The target is the probable GTP-binding protein EngB from Legionella pneumophila.

Target sequence: MPINLYSKAVFLKSAARVNQLPEDSGYEVAFAGRSNAGKSSALNCLTNNKNLARTSKTPGRTQLINLFSLDEQRRLVDLPGYGYAKVAMEVKLEWQKNLAHYLEARQCLRGLILLMDVRHPLKDLDQILVNWALHRELPVHILLTKADKLSRSEVKNAVLKVRQYYELAEHLVSVQAFSSVKKDGVEELISLLDRWYEWN

Starting minibinder: MSEAEHRRRNFELLRRILALIERLREMKRRGEDTEEIEEEIDRAFKEMAQHGAAFMSEEEVDVISLELVFAVYAVLYR

The predicted pose of the binder on its target:
């Protein structure tokens, strides 16, 4: 088993706006996805810490960017969920501005882990995020979550379909299945993150 | 309000936001202060969110607003 450097993750801070983030240097990888895509479960699974990501958002609350330190130069970034939340339109707009601001402005950002439920991939908002990440040539790794809900052949077909959808961008877009319940796909995710974070 | 009236109002609002983004791009190119036009764009976004909540699905508004918000930040930071 490779060493899991992500078990070192500790809470660093929450930010309501991009100007509250730490210095724009080093290495960041961001996790994003629809609010029901299983992002908190995936983060807890990756870091082997059941309480790392306190990700439930009460309707009406400001959505925050949560940062976790891996070392002095490396951070995991947990972006707020998007989609079907019952949230006031003004709050949704603020979330969208923070998301776009982070993804367009943050220079130490090395890649985006984008979670999609394997049963319902490539929703419109997901595609918008991928497309804008590609416009700034940001690598995107699509994590097709909740793979335990489907047969192995159905999961394989879903992965192949999403890969084919982005085949013209395959130098920037990668795809894998993931199940936090079965802990399937963790090693593949760790290998990808090891490359993005450029550990010595 | 009829479906046709909804589409006309939504089209006019979208045209205004796109024109503001083009003006923002030109102002950035010239090195001009963009604070005032950014506030105007923000007000237009809020109007679109309010109008869409009355006449479009929440998902349709979310899709359109996210695309436009990204376009604004791409102009500001690229």

No experimental measurements stand behind these structures and binding outcomes; all are predictions.

What Asp62→Phe does, basically, is leave predicted binding about as it was. On binder helix 3, Asp62 forms a salt bridge with target Lys92. The ring instead lies against that lysine and adds target Tyr84 and Trp95, so new packing may offset the lost charge pair. The starting design is kept.

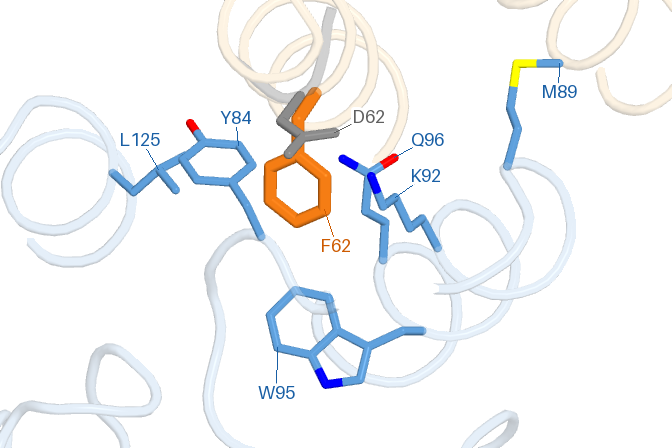
Asp62→Phe near target Tyr84, Lys92 and Trp95, with the old side chain gray, the new one orange and target residues blue. Here and below, any dashes link polar atoms that lie close in one sampled model; the text goes by what most predictions agree on, which may be fewer bonds.

Here's what Arg23→Glu does to this binder: it raises predicted affinity. Neither side chain at this helix 1 position makes lasting contact with the target, so the contacts do not explain the gain. The mutation is carried forward.

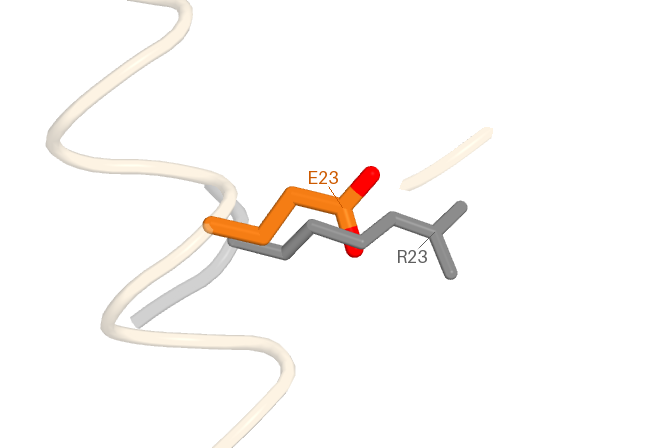
Arg23→Glu, with no target residue close enough to draw.

Predicted binding by the Asp62→Glu variant trails that of the best design so far. The longer acid keeps the salt bridge to target Lys92 and reaches the target's Gly83 backbone. However, binder Glu58 and Glu59 lose their bridges to target Lys92 and Arg34, suggesting that the extra length unsettles neighboring pairs. Asp62 stays.

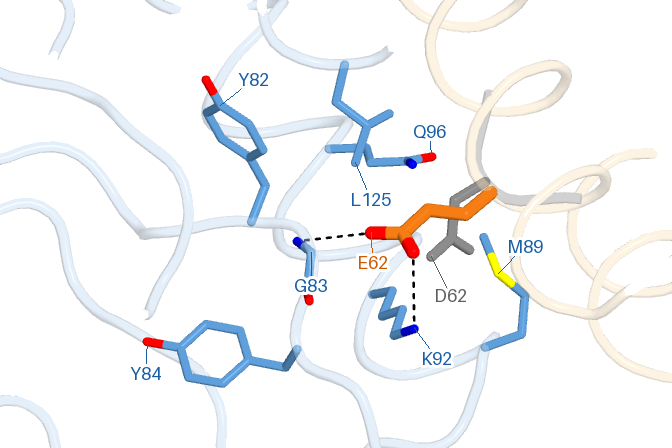
Asp62→Glu beside target Gly83, Lys92 and Gln96.

What Glu67→Asn, Val69→Phe and Tyr73→Phe do together is boost modelled binding slightly. All are on helix 3. Where valine met only target Lys97, Phe69 also covers target Leu93 and Gln96, plausibly burying more surface. Phe73 keeps tyrosine's partners, while Asn67 stays against target Ile128 but lacks the hydrogen bond to target Trp132 here. None can be credited alone, and all three are carried forward.

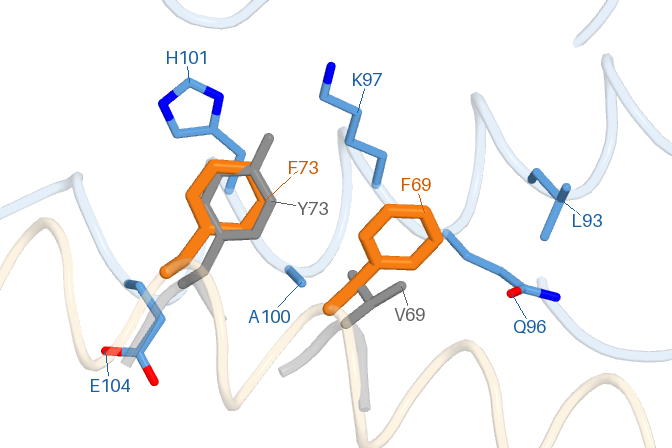
Tyr73→Phe and Val69→Phe along target Leu93, Lys97 and His101.

Here's what Phe73→Glu and Arg78→Leu do: they lower computed affinity. Glu73 gives up the ring's contact with target Lys97 and puts an acid beside target Glu104. At the binder's tail, leucine cannot replace arginine's salt bridge to that same glutamate. Both changes probably suit this acidic spot poorly, and neither is kept.

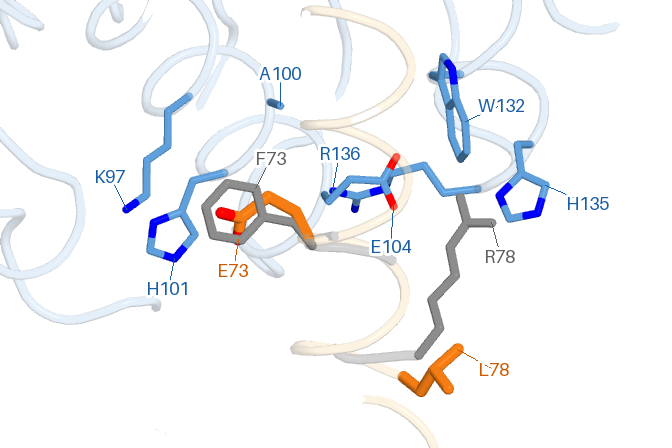
Phe73→Glu and Arg78→Leu near target Lys97, Glu104 and Arg136.

With Ala44→Glu and Phe69→Ile, expected binding falls behind that of the best design so far. Position 44, on helix 2, has no stable target partner before or after. Ile69 holds target Gln96 and Lys97 but no longer reaches Leu93, and binder Glu59 loses its bridge to target Arg34. The contacts do not single out a cause, and the pair is dropped.

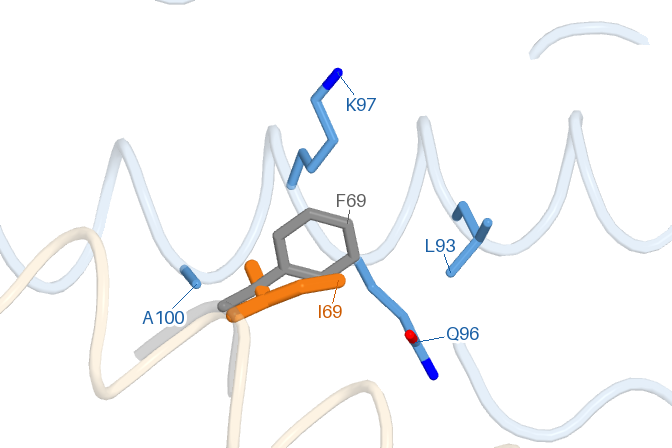
Phe69→Ile facing target Leu93, Gln96 and Lys97.

What Ala49→Val and Phe70→Trp do, basically, is reduce predicted binding. Val49 on helix 2 retains alanine's contacts with target Met89 and Leu93. Phe70 on helix 3 nestles among target Ala100, Leu103, Glu104, Ile128, Leu129 and Trp132, whereas tryptophan keeps only Trp132 and shifts toward target Asn131 and His135. The larger ring seems not to fit this mostly nonpolar pocket. Neither mutation is retained.

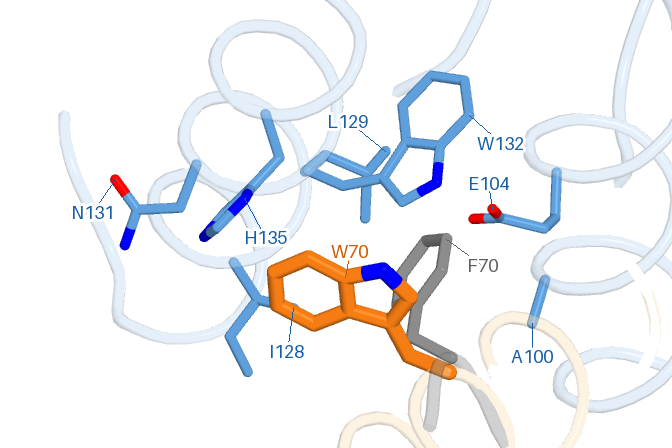
Phe70→Trp among target Ile128, Asn131, Trp132 and His135.

Here's what Glu59→Tyr, Phe69→Asp and Arg78→Ile do to this binder: they lower predicted affinity sharply. The variant cannot be placed reliably on the target, so its contacts are unknown. It removes the binder's salt-bridge partners for target Arg34 and Glu104 and puts a charge where a ring lay against target Leu93, which together may be too much to absorb. The set is discarded.

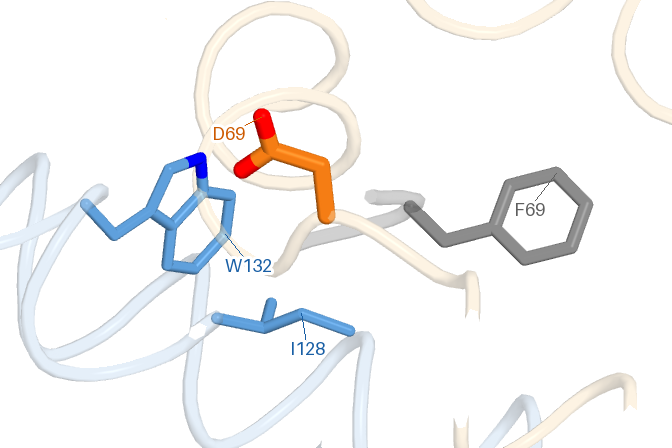
Phe69→Asp, with the old binder laid onto the new pose and target Ile128 and Trp132 drawn.

Modelled binding by the Lys46→Leu, Phe69→Gln and Phe73→Met variant resembles that of the best design so far. On helix 2, Leu46 adds target Met89 and Glu90 to lysine's contact with Leu93. Gln69 trades packing against target Leu93 for a hydrogen bond to its backbone, and flexible Met73 reaches all the old ring's partners. These look like even exchanges, and none is adopted.

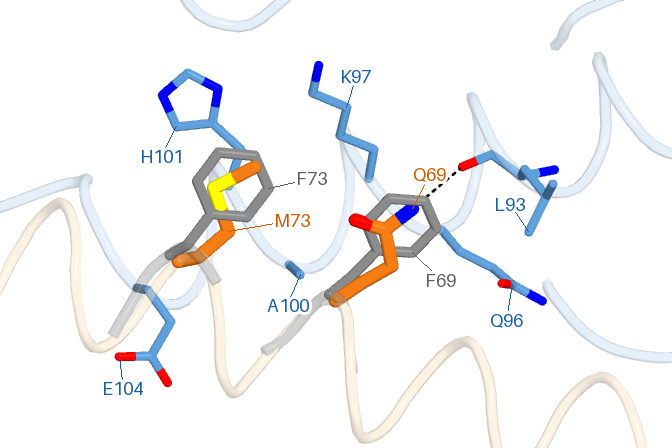
Phe73→Met and Phe69→Gln along target Leu93, Lys97 and His101.

What Ser65→Thr, Phe70→Met and Phe73→Tyr do is leave computed binding roughly unchanged. Thr65 on helix 3 preserves serine's hydrogen bond to target Gln96 and adds contact with target Leu93. Met70 meets only Ala100 and Trp132 in the target pocket, while Tyr73 sits much as phenylalanine does. The thinner pocket packing appears tolerable in this combination, but nothing is carried forward.

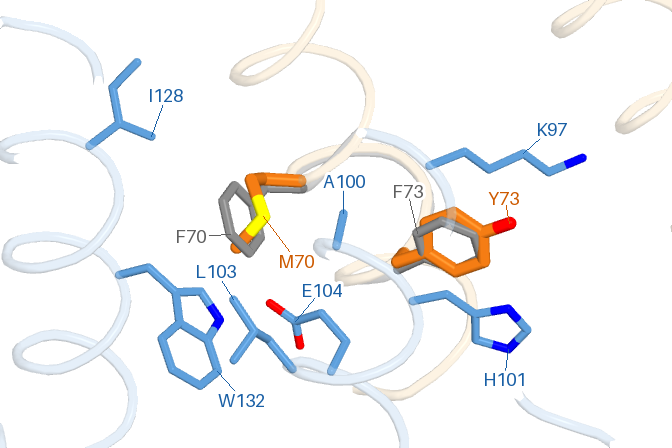
Phe70→Met and Phe73→Tyr near target Ala100, His101 and Trp132.

Here's what Glu58→Gln, Val63→Phe and Phe70→Leu, all on helix 3, do: they keep predicted affinity about level. Gln58 holds target Lys92 through a hydrogen bond in place of a salt bridge. Phe63 keeps target Ile128 and swaps Leu125 for Asp124, and Leu70, like methionine, reaches target Ala100 and Trp132. Binder Glu59 loses its bridge to target Arg34, which suggests that pair is dispensable here. The best design so far stands.

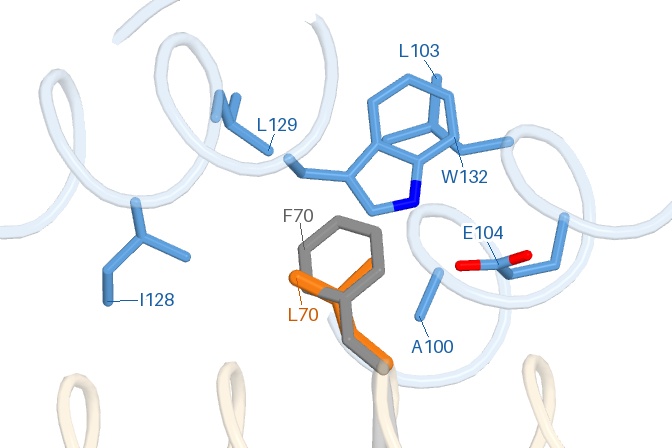
Phe70→Leu among target Ala100, Leu103 and Trp132.

Predicted binding by the Phe70→Val and Arg78→Lys variant falls far below that of the best design so far. Valine touches only Trp132 in the target pocket, and lysine merely grazes target Glu104 and His135, without arginine's salt bridge. Shortening both side chains probably loosens this end of the interface, though their shares cannot be separated. Both mutations are dropped.

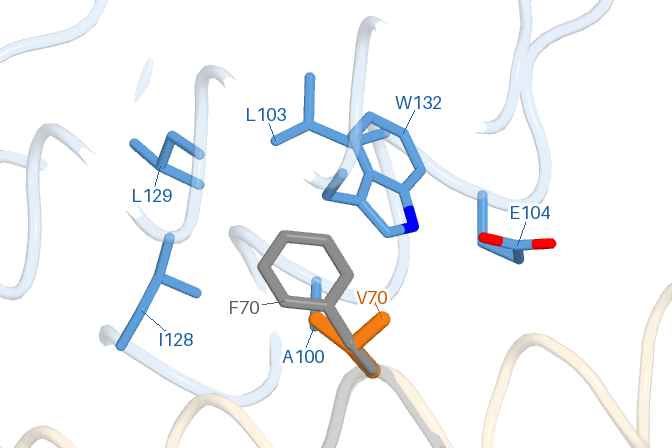
Phe70→Val with target Ala100, Leu129 and Trp132.

What Phe69→Leu does, basically, is leave expected binding where it was. Like isoleucine, leucine keeps target Gln96 and Lys97 and loses Leu93, so the ring's extra reach seems unnecessary. The earlier isoleucine variant may therefore have suffered from branching near the backbone or from the accompanying Ala44→Glu. Phe69 stays.

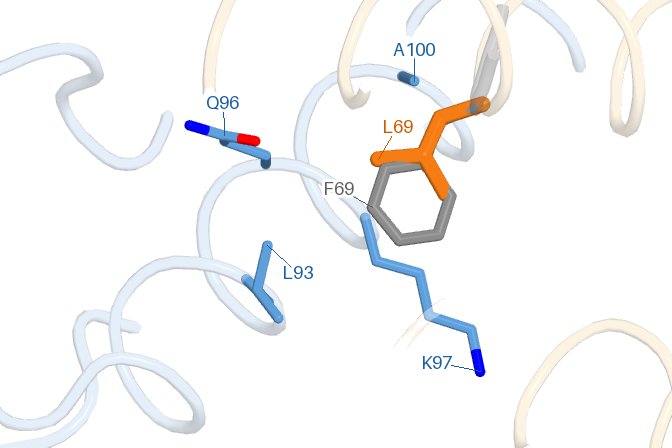
Phe69→Leu facing target Leu93, Gln96 and Lys97.

Here's what Glu58→Tyr and Glu59→Ala do to this binder: they lower modelled affinity. The two acids, early in helix 3, pair with target Lys92 and Arg34. Tyr58 rests against target Ala85 and Met89 instead, and Ala59 finds no lasting partner. Losing both pairs apparently outweighs the new packing and any relief of repulsion from target Asp124. The glutamates remain.

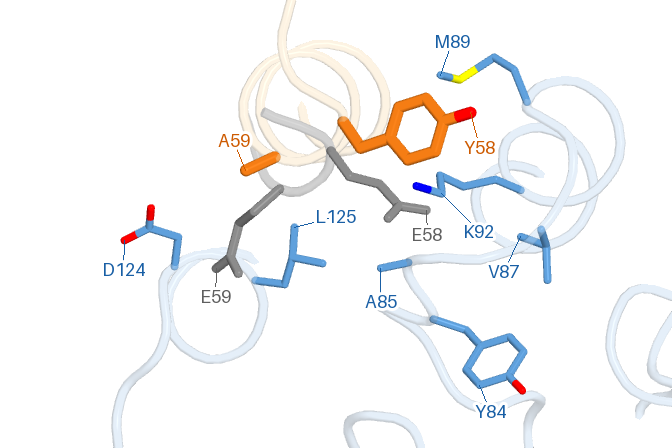
Glu58→Tyr and Glu59→Ala near target Ala85, Met89, Lys92 and Asp124.

Computed binding by the Ala19→Glu, Glu58→Asp and Phe70→Met variant trails that of the best design so far. Position 19 on helix 1 stays out of steady contact. Asp58 appears too short to bridge to target Lys92, and Met70 again reaches only target Ala100 and Trp132. Since methionine was tolerated in another combination, the lost bridge is a plausible but unproven cause. None of these is kept.

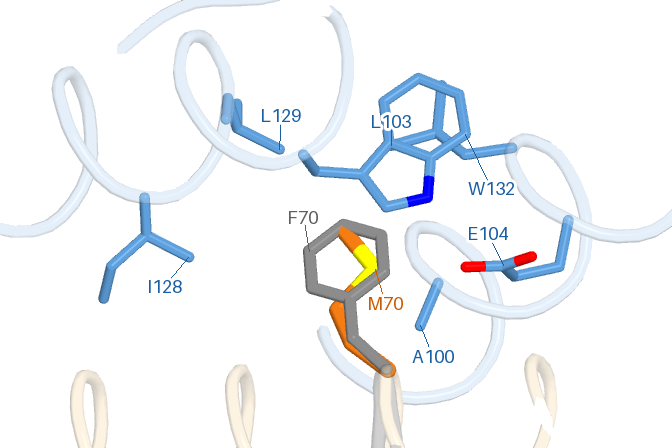
Phe70→Met among target Ala100, Ile128 and Trp132.

What Phe45→Ile and Ala71→Thr do together is boost predicted binding. On helix 2, Phe45 only brushes target Leu93, and isoleucine has no steady partner. On helix 3, Thr71 just reaches target Trp132, where alanine made no lasting contact. These small changes explain little, although binder Lys46 gains salt bridges to target Glu90 and Glu94, hinting that helix 2 settles differently. Both mutations are carried forward.

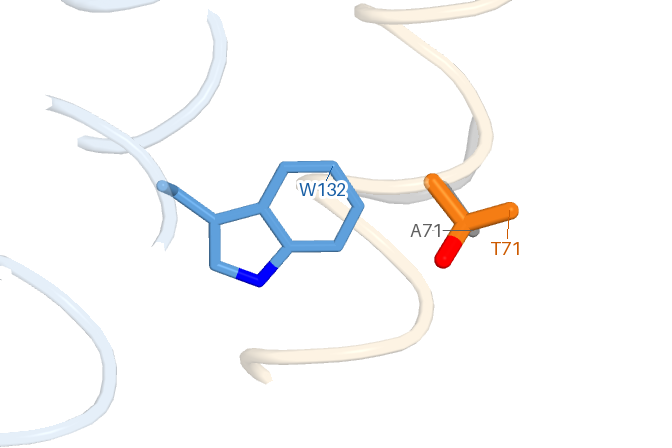
Ala71→Thr beside target Trp132.

Here's what Lys46→Leu, Phe69→Tyr and Ala74→Gly do: they keep expected affinity about the same. Leu46 forfeits the bridges to target Glu90 and Glu94 but adds contact with Met89. Tyr69 loses target Leu93, and Gly74 on helix 3 loses target Trp132. New nonpolar contacts from binder Ile45 and Ala49 may help compensate. The set is not adopted.

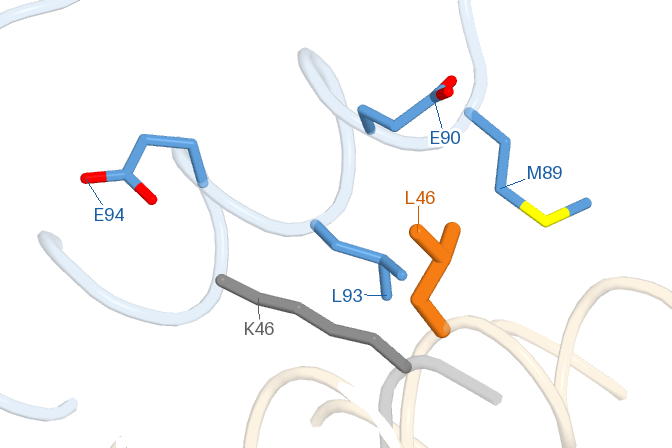
Lys46→Leu near target Met89, Glu90, Leu93 and Glu94.

Predicted binding by the Gln50→Tyr and Thr71→Trp variant resembles that of the best design so far. On helix 2, tyrosine only skims target Met89, which glutamine rests against, while Trp71 makes fuller contact with target Trp132 than threonine does. Binder Lys46 also loses its bridge to target Glu90. Gains and losses may cancel, and neither mutation is kept.

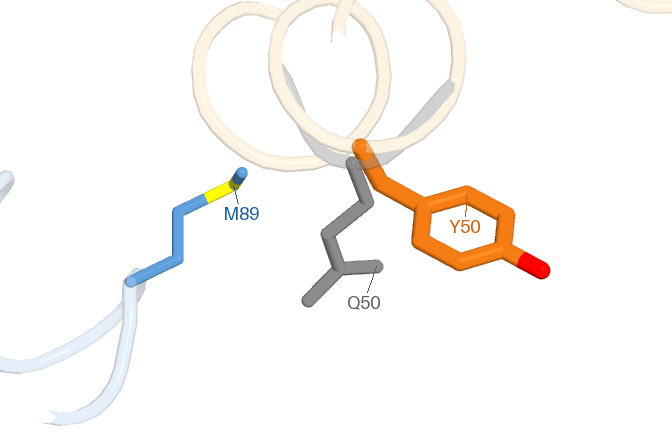
Gln50→Tyr beside target Met89.

The best design overall carries Arg23→Glu, Phe45→Ile, Glu67→Asn, Val69→Phe, Ala71→Thr and Tyr73→Phe. Its predicted binding is far better than that of the start, and its interface is modelled with confidence.

Final sequence: MSEAEHRRRNFELLRRILALIEELREMKRRGEDTEEIEEEIDRAIKEMAQHGAAFMSEEEVDVISLNLFFTVFAVLYR

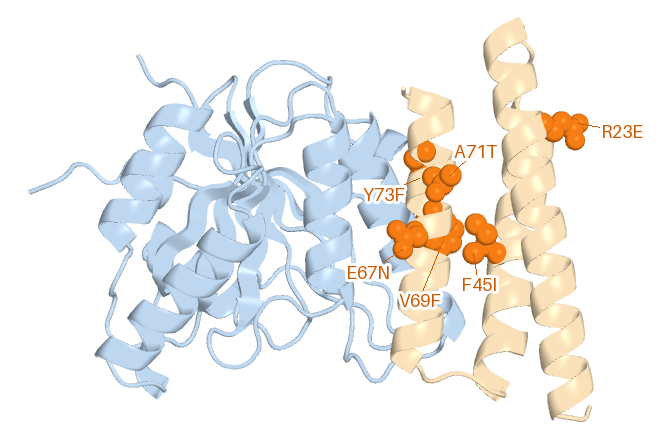
The final complex, with the target pale blue, the binder pale orange and side chains that differ from the start as orange spheres.

The predictions favor a binder whose helix 3 presents a nonpolar center flanked by charged residues. Phe70 fills the target pocket around Ala100, Ile128 and Trp132 most completely; leucine and methionine can be tolerated, while variants with tryptophan or valine fare worse. Binder position 73 accepts phenylalanine, tyrosine or methionine, and position 69 accepts phenylalanine, leucine, tyrosine or glutamine. Variants with an acid at either rank lower, though each carries other mutations.

Around that center, the predictions favor glutamate or glutamine at binder position 58 to reach target Lys92, aspartate over glutamate at 62, and a small hydroxyl side chain at 65 facing target Gln96. On helix 2, position 46 can offer either lysine for the target's acids or leucine for packing. At the tail, they favor keeping Arg78 opposite target Glu104: every variant that replaces it has weaker predicted binding, although none changes it alone.